Researcher: The target is a DUF2511 domain-containing protein from Gammaproteobacteria.

Target sequence: MGTVKKAIILSLLALSPTLNAKEIHQSSYGESWPFTVESGELGCYDQAVIFIANDKEYAVNGVAQSKGYDSIEPIWKEDSSLLEYLKAIAKKENKTLRQVQDEMGASRVNIGPILQEGLKLCK

Starting nanobody, numbered sequentially along its chain: EVQLVESGGGLVQAGGSLRLFCAASGFTLGDYGVAWLRQAPGKRREWVAYIRDDGSTKYADSVRDRFTISRDNAKNTVSLQMNSLKPEDTAIYFCAAGNVTAFGPRYFLRHIQHWGQGTQVTVSS

The two are predicted to dock like this:
């Protein structure tokens, strides 16, 4: 059990030479951390920026999504203050929340810092 | 210095055409999603057209089939071809670059990192 689990874990951690990857943690980003998980491996492969956590490879950018990596939506943190603001706009303008999100943007935490770090790995 | 600059605006008669350009310096525009937004007097800024880093596009219903967004990564530019212009297309047009996500412009609008200063388009009857 230990040897096989260690080898599997080590294989995931040893993707760096071919993937240009680095481990990232919530502690380094504070409130700007955009994920519901506390850490993972950020990588870039052929312009696809991916985030690896929970044995899944999540697409951070559109190129990664087009290459078939998993949707990041399940681990993409909601900004509750923005969500409440958009709900208030929807009520004020007699629109659905979805209509307001389509016009003004959804209330997910900004993933930009992660995207920019990932793109540096593609050099 | 990071910059995003619009050009190509002007005065045009209804039914006419204009082509807007958005040029980036200091960063690679092809790594980002790019949108054109517009703001008419007394109205909220609204998105018009969006092109993702993978080249996929989306348009607001009000401009579908009349406007075409395209990008030229070799020139580090995005453009907006505007055909069959109407007086209601009169606005300041802004180019914006931001985080590309797995999902279209709904997630883009809150994650814009670079804005242009805008170019005026005026459509007279």
């Amino acid at each position: 059990m230990g040897t096989v689990k260690k080898a599997i874990i080590l294989s995931l951690l040893a993707l760096s030479p071919t993937l240009n990857a680095k481990e990232i943690h919530q502690s380094s980003y504070g409130e700007s951390w955009p994920f519901t998980v506390e850490s993972g491996e950020l990588g870039c492969y052929d312009q696809a920026v991916i985030f690896i956590a929970n044995d899944k490879e999540y697409a951070v950018n559109g190129v990664a999504q087009s290459k078939g990596y998993d949707s990041i939506e399940p681990i993409w943190k909601e900004d509750s203050s923005l969500l409440e603001y958009l709900k208030a706009i929807a009520k004020k303008e007699n629109k659905t929340l979805r209509q307001v999100q389509d016009e003004m943007g959804a209330s997910r935490v900004n993933i930009g810092p992660i995207l920019q770090e990932g793109l540096k790995l593609c050099k | 210095e990071v910059q995003l600059v619009e050009s190509g605006g002007g005065l045009v008669q209804a039914g006419g055409s204009l082509r807007l350009f958005c040029a980036a310096s200091g960063f690679t525009l092809g790594d980002y999603g790019v949108a054109w937004l517009r703001q008419a007097p007394g109205k909220r800024r609204e998105w018009v057209a969006y092109i993702r880093d993978d080249g996929s596009t989306k348009y607001a219903d009000s401009v579908r089939d009349r406007f075409t967004i395209s990008r030229d990564n070799a020139k580090n530019t995005v453009s907006l071809q505007m055909n069959s212009l109407k007086p209601e297309d009169t606005a300041i047009y802004f180019c914006a670059a931001g985080n590309v996500t797995a999902f279209g412009p709904r997630y883009f609008l809150r994650h814009i990192q670079h804005w242009g200063q805008g170019t005026q388009v005026t459509v007279s009857s």

Modeller: All structures and shifts in binding here are predictions, not measurements.

Researcher: The first trial changes the binder's threonine 101 to tyrosine, in CDR3. What happens?

Modeller: Computed binding goes up sharply, and this variant becomes the current lead. Threonine only grazes the target's Val60, Gly62, Trp76 and Ile111. Tyrosine packs against Val60, Ile72, Trp76 and Ile111 and hydrogen-bonds to the backbone of Ala59 and Ile72. Its ring probably fills a hydrophobic pocket while its hydroxyl reaches polar partners. The binder also shifts, rearranging contacts elsewhere.

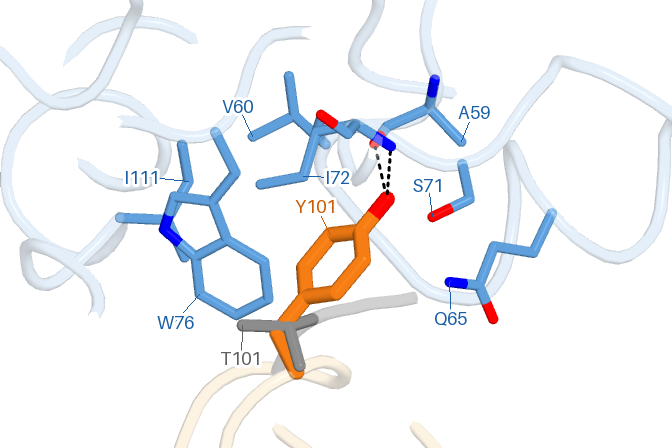
Threonine 101 to tyrosine, with the old side chain gray, the new one orange, and target residues including Val60, Ile72 and Trp76 blue. Throughout, dashed lines are the polar contacts of just the one model drawn; some don't hold up in repeat predictions, and the text doesn't count them.

Researcher: What about aspartate 53 to serine, in the binder's CDR2?

Modeller: It is strongly disfavored by the calculation. Aspartate rests against the target's Gly62 and hydrogen-bonds to the backbone of Gly62 and Val63, where a helix begins. A carboxylate suits the exposed amides at such a site, and serine may be a poor substitute. The variant has no reliable placement on the target, and the current lead stays.

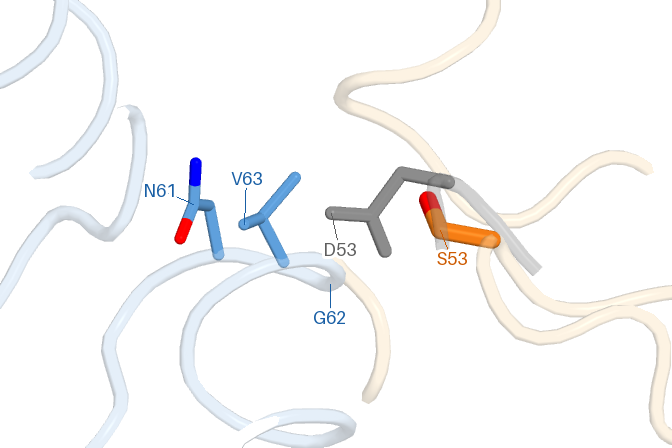
Aspartate 53 to serine, beside target residues Asn61, Gly62 and Val63.

Researcher: And the binder's tyrosine 32 to threonine, in CDR1?

Modeller: Computed binding goes down, so tyrosine stays. Its ring lies against Leu115 on a target helix, whereas threonine makes no consistent contact. The shorter side chain presumably cannot reach that hydrophobic surface.

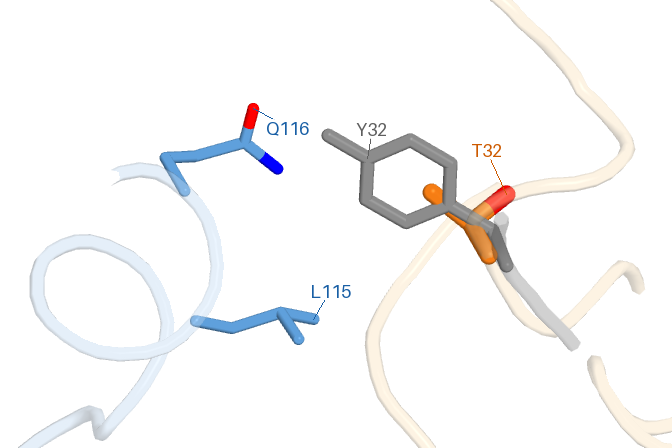
Tyrosine 32 to threonine, with target residues Leu115 and Gln116.

Researcher: How does the binder fare with tyrosine 101 to isoleucine?

Modeller: It is predicted to bind much more weakly than the current lead. Isoleucine keeps neither tyrosine's backbone hydrogen bonds nor its steady packing, and the neighboring binder Val100 loses contact with the target's Asn61, Gly62 and Gln65. Hydrophobicity alone appears insufficient for this pocket.

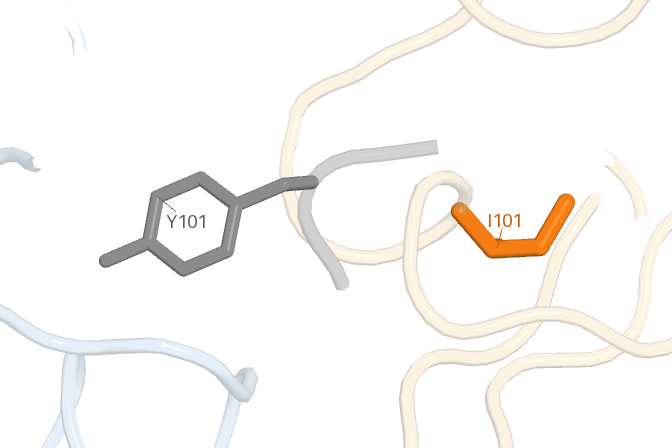
Tyrosine 101 to isoleucine, with the old binder laid onto the new pose and no target residues drawn.

Researcher: What does aspartate 54 to leucine do in the binder's CDR2?

Modeller: That change is predicted to impair binding severely and is dropped. Aspartate sits against the target's helical Gly62, Val63 and Ser66. With leucine, the arrangement of the complex is too uncertain to read. A small polar residue may fit better here, though size and charge cannot be separated.

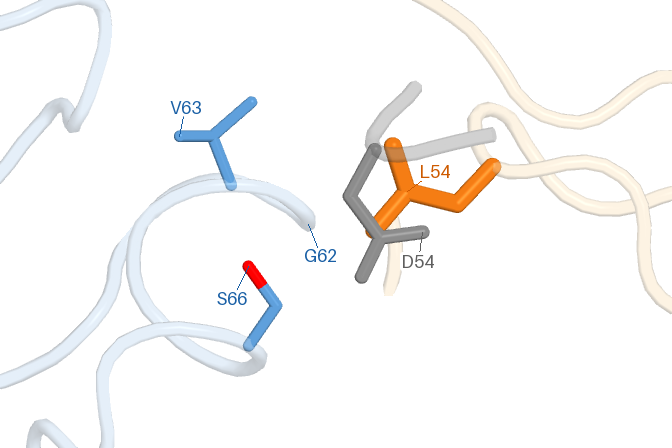
Aspartate 54 to leucine, near target residues Gly62, Val63 and Ser66.

Researcher: In CDR3, what comes of changing the binder's histidine 111 to glutamine?

Modeller: Computed binding is about the same, and the current lead keeps histidine. Histidine hydrogen-bonds to the backbone of the target's Arg108 and touches Asn110. Glutamine preserves that bond, adds others to the backbone of Val109 and Ile111, and meets Trp76. Elsewhere, binder Arg110 gains a salt bridge to target Asp79, while binder Tyr101 loses contact with target Val60. The extra bonds bring no clear advantage.

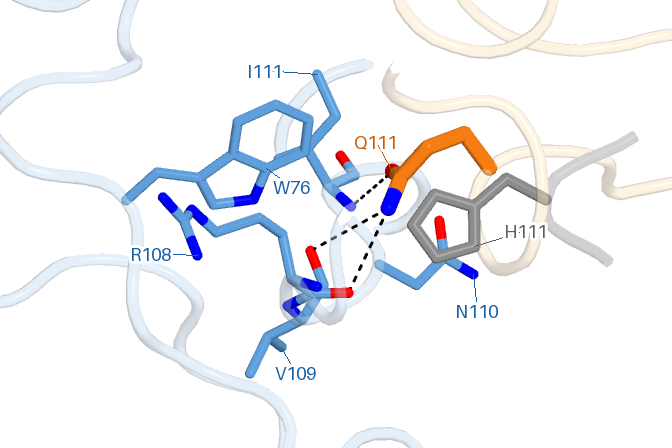
Histidine 111 to glutamine, among target residues Trp76 and Arg108 through Ile111.

Researcher: And histidine 111 to serine, at the same binder position?

Modeller: Serine is disfavored by the calculation and is not kept. It only brushes the target's Asn110, and the bond to the Arg108 backbone disappears. It is probably too short to span a gap that histidine and glutamine both cross.

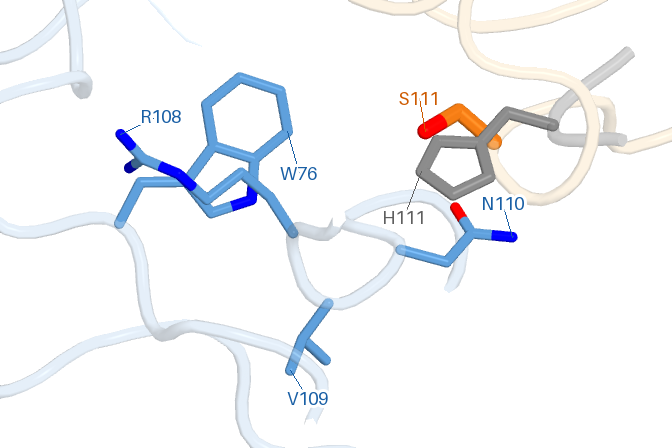
Histidine 111 to serine, with target residues Trp76, Arg108, Val109 and Asn110.

Researcher: What follows from changing the binder's tyrosine 101 to arginine?

Modeller: Computed binding goes down steeply, so tyrosine remains. No dependable structure of the complex emerges. A likely difficulty is placing a positive charge where the ring meets the target's hydrophobic Val60, Ile72, Trp76 and Ile111.

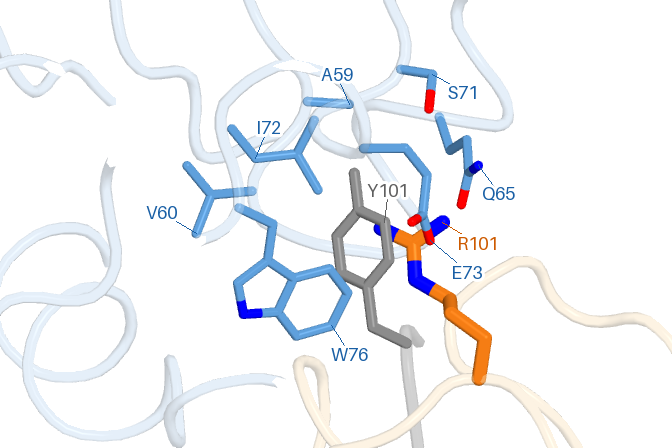
Tyrosine 101 to arginine, with target residues including Val60, Ile72, Glu73 and Trp76.

Researcher: How about the binder's histidine 111 to threonine?

Modeller: This variant is predicted to bind more weakly than the current lead. Threonine packs against the target's Trp76 and Ile111 but lacks the bond to the Arg108 backbone. The binder shifts, and its framework Arg44 gains a salt bridge to target Glu103. Taken with serine and glutamine, this suggests that the backbone bond matters more than added packing.

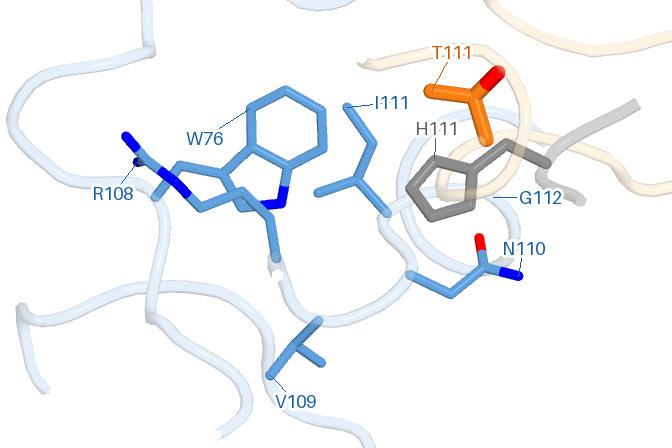
Histidine 111 to threonine, with target residues Trp76 and Arg108 through Gly112.

Researcher: What is the effect of alanine 102 to glycine, in the binder's CDR3?

Modeller: It is predicted to improve binding and joins Tyr101 in the current lead. Alanine has no stable target contact in the preceding lead, while glycine's backbone hydrogen-bonds to the target's Gln65. Removing the methyl group may let the loop settle differently. Other contacts move too: the binder's framework Trp47 bonds to the backbone of target Asp102, while binder Tyr32 leaves target Leu115.

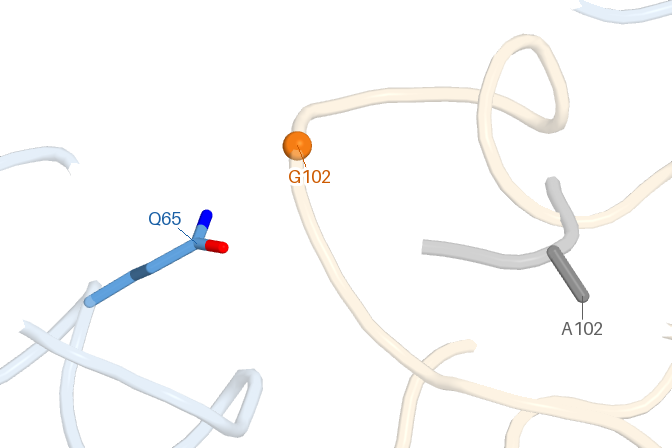
Alanine 102 to glycine beside target Gln65, with the old binder laid onto the new pose.

Researcher: On that binder, what does tyrosine 101 to leucine do?

Modeller: Computed binding goes down, and the change is set aside. Leucine still occupies the site, touching the target's Val60, Asn61, Trp76 and Ile111. However, it cannot make the hydrogen bonds that tyrosine now forms with target Ser71 and the Ile72 backbone. The pocket seems to reward packing combined with a polar tip.

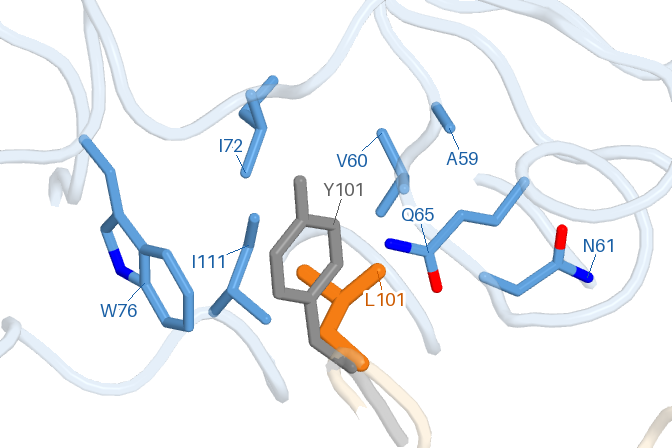
Tyrosine 101 to leucine, among target residues including Val60, Asn61, Trp76 and Ile111.

Researcher: With Gly102 in the binder, how does aspartate 53 to serine fare?

Modeller: It is again heavily disfavored by the calculation. Aspartate still holds the backbone of the target's Gly62 and Val63 in the current lead, while the serine variant cannot be placed with any certainty. The CDR3 change apparently does not relieve the need for this CDR2 anchor.

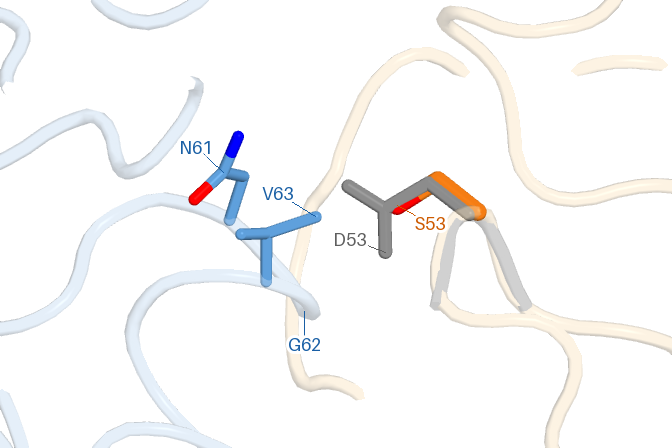
Aspartate 53 to serine, laid onto the earlier design's pose beside target Asn61, Gly62 and Val63.

Researcher: What about the binder's aspartate 31 to leucine, in CDR1?

Modeller: The variant is predicted to bind far more weakly, so aspartate stays. Both side chains touch the target's Leu119, and that contact does not explain the result. The binder shifts, losing contacts between its Trp47 and target Asp102, its Arg52 and target Gly62, and its Asp54 and target Val63. Those losses may outweigh the contacts it gains.

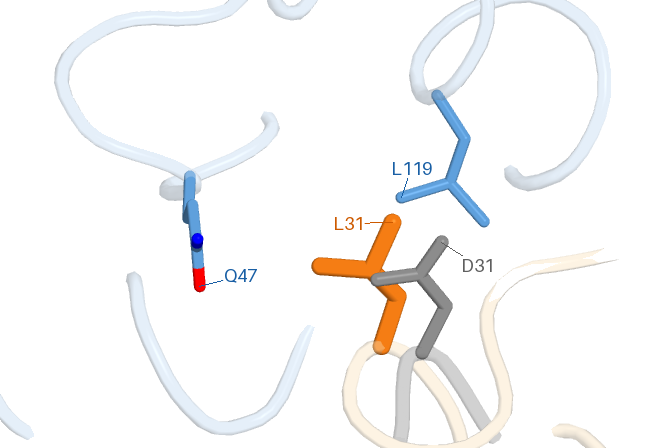
Aspartate 31 to leucine, with target residues Gln47 and Leu119.

Researcher: And arginine 106 to serine, in the binder's CDR3?

Modeller: That is predicted to impair binding, and arginine is retained. Although close to the target's positive Arg98, arginine forms salt bridges with Glu73 and Asp102 and lies along Arg98 and Gln101. Serine keeps the backbone-to-backbone bond with target Ala106 and hydrogen-bonds to Asp102. Losing the salt bridges and packing probably costs more than removing the repulsion saves.

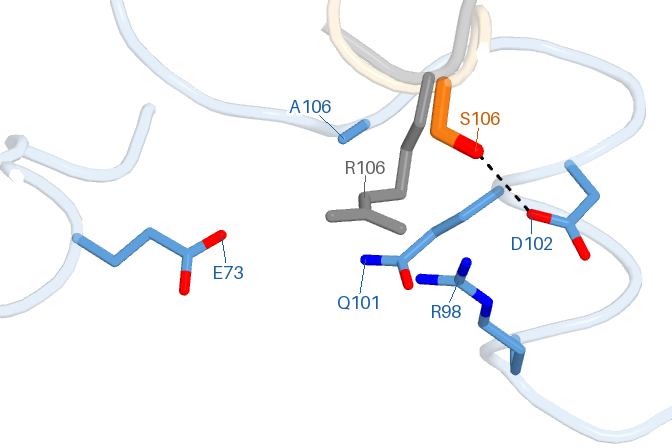
Arginine 106 to serine, with target residues Glu73, Arg98, Gln101, Asp102 and Ala106.

Researcher: How does the binder respond to aspartate 53 to valine?

Modeller: Computed binding goes down a long way from the current lead, and no trustworthy placement results. Valine's side chain cannot hydrogen-bond to the backbone of the target's Gly62 and Val63. Together with serine, it points to a need for the carboxylate.

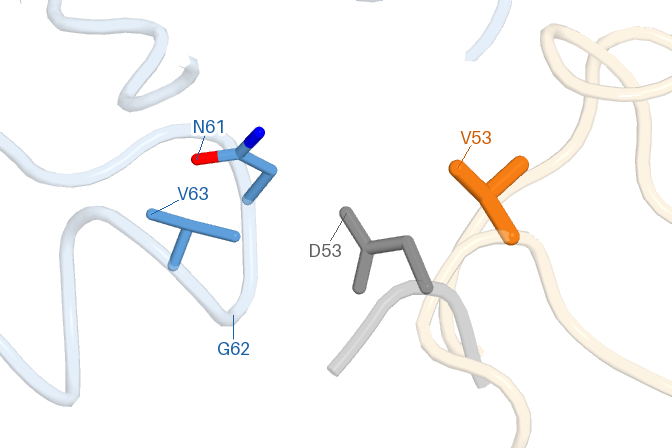
Aspartate 53 to valine, beside target residues Asn61, Gly62 and Val63.

Researcher: Next door in the binder, what about aspartate 54 to tyrosine?

Modeller: The calculation strongly disfavors it, so aspartate remains. The new contacts are uncertain, as they are with leucine. Both replacements add bulk and remove charge beside the target's Gly62, Val63 and Ser66, and either effect could be responsible.

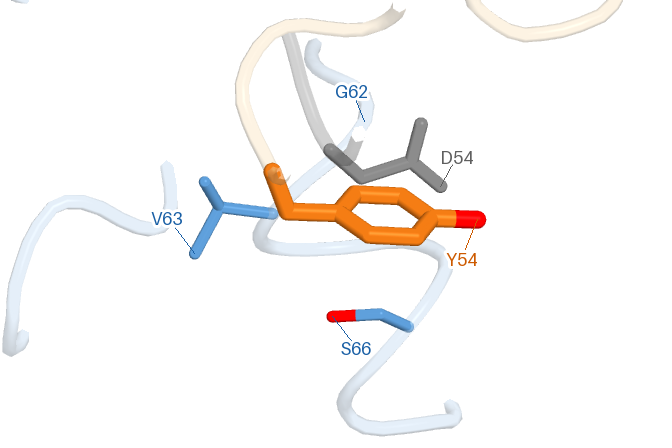
Aspartate 54 to tyrosine, near target residues Gly62, Val63 and Ser66.

Researcher: What happens with valine 100 to serine, in the binder's CDR3?

Modeller: This variant is predicted to bind more tightly and becomes the current lead. Valine leans on the target's Asn61, whereas serine hydrogen-bonds to the Gly62 backbone. A small hydroxyl-bearing residue plausibly suits this polar spot. The binder's Tyr32 also gains packing against target Leu115 and Leu119, although binder Arg106 loses its salt bridge to target Asp102.

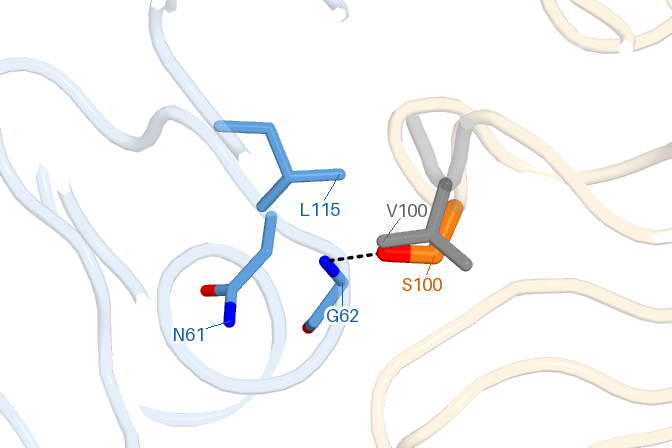
Valine 100 to serine, with target residues Asn61, Gly62 and Leu115.

Researcher: With Ser100 and Gly102 on either side, how does the binder's tyrosine 101 to arginine fare?

Modeller: It is predicted to impair binding greatly and is not adopted. Tyrosine nestles against the target's Ala59, Val60, Gln65, Ile72 and Trp76, bonding to Ser71 and the Ile72 backbone. Arginine again yields no credible arrangement, suggesting that the pocket still does not suit a flexible, charged side chain.

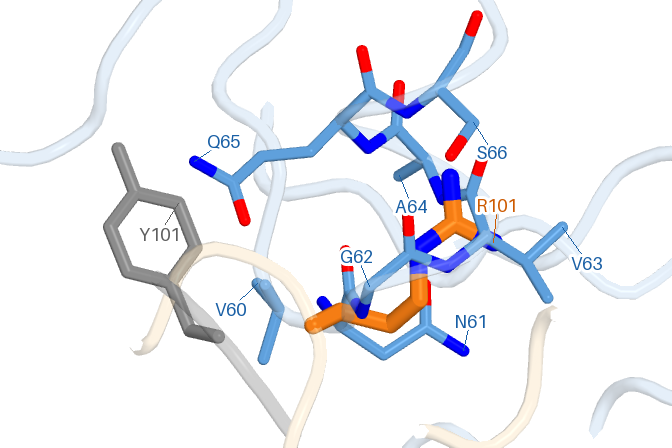
Tyrosine 101 to arginine, laid onto the earlier design's pose with target residues Val60 through Ser66.

Researcher: Which design comes out best overall?

Modeller: The one combining valine 100 to serine, threonine 101 to tyrosine and alanine 102 to glycine. It is predicted to bind far more tightly than the starting nanobody, and its interface is modelled with confidence.

Final sequence: EVQLVESGGGLVQAGGSLRLFCAASGFTLGDYGVAWLRQAPGKRREWVAYIRDDGSTKYADSVRDRFTISRDNAKNTVSLQMNSLKPEDTAIYFCAAGNSYGFGPRYFLRHIQHWGQGTQVTVSS

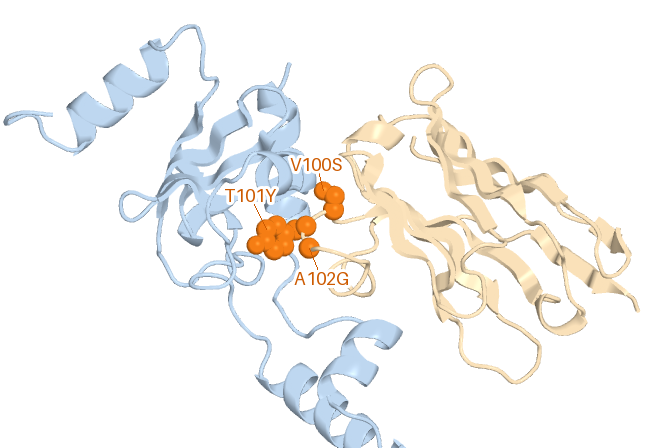
The whole final complex, with the target pale blue, the binder pale orange, and side chains that differ from the start as orange spheres.

Researcher: What does this target want from a binder?

Modeller: The predictions favor tyrosine at binder position 101, with its ring against the target's Val60, Ile72 and Trp76 and its hydroxyl free to hydrogen-bond. They prefer small neighbors: serine at 100 for the target's Gly62 backbone and glycine at 102 for its Gln65. In CDR2, they favor aspartates at 53 and 54, against the start of that target helix.

Further along CDR3, they favor arginine at 106, near the target's acidic residues, and histidine or glutamine at 111 to reach the target's Arg108 backbone. In CDR1, they prefer aspartate at 31 and tyrosine at 32, facing the target's Leu115 and Leu119.

They argue against aliphatic or positive side chains at binder position 101, removing the carboxylate at 53, bulky neutral residues at 54, and short side chains at 32, 106 or 111. They also disfavor leucine at 31, even though it faces a leucine on the target.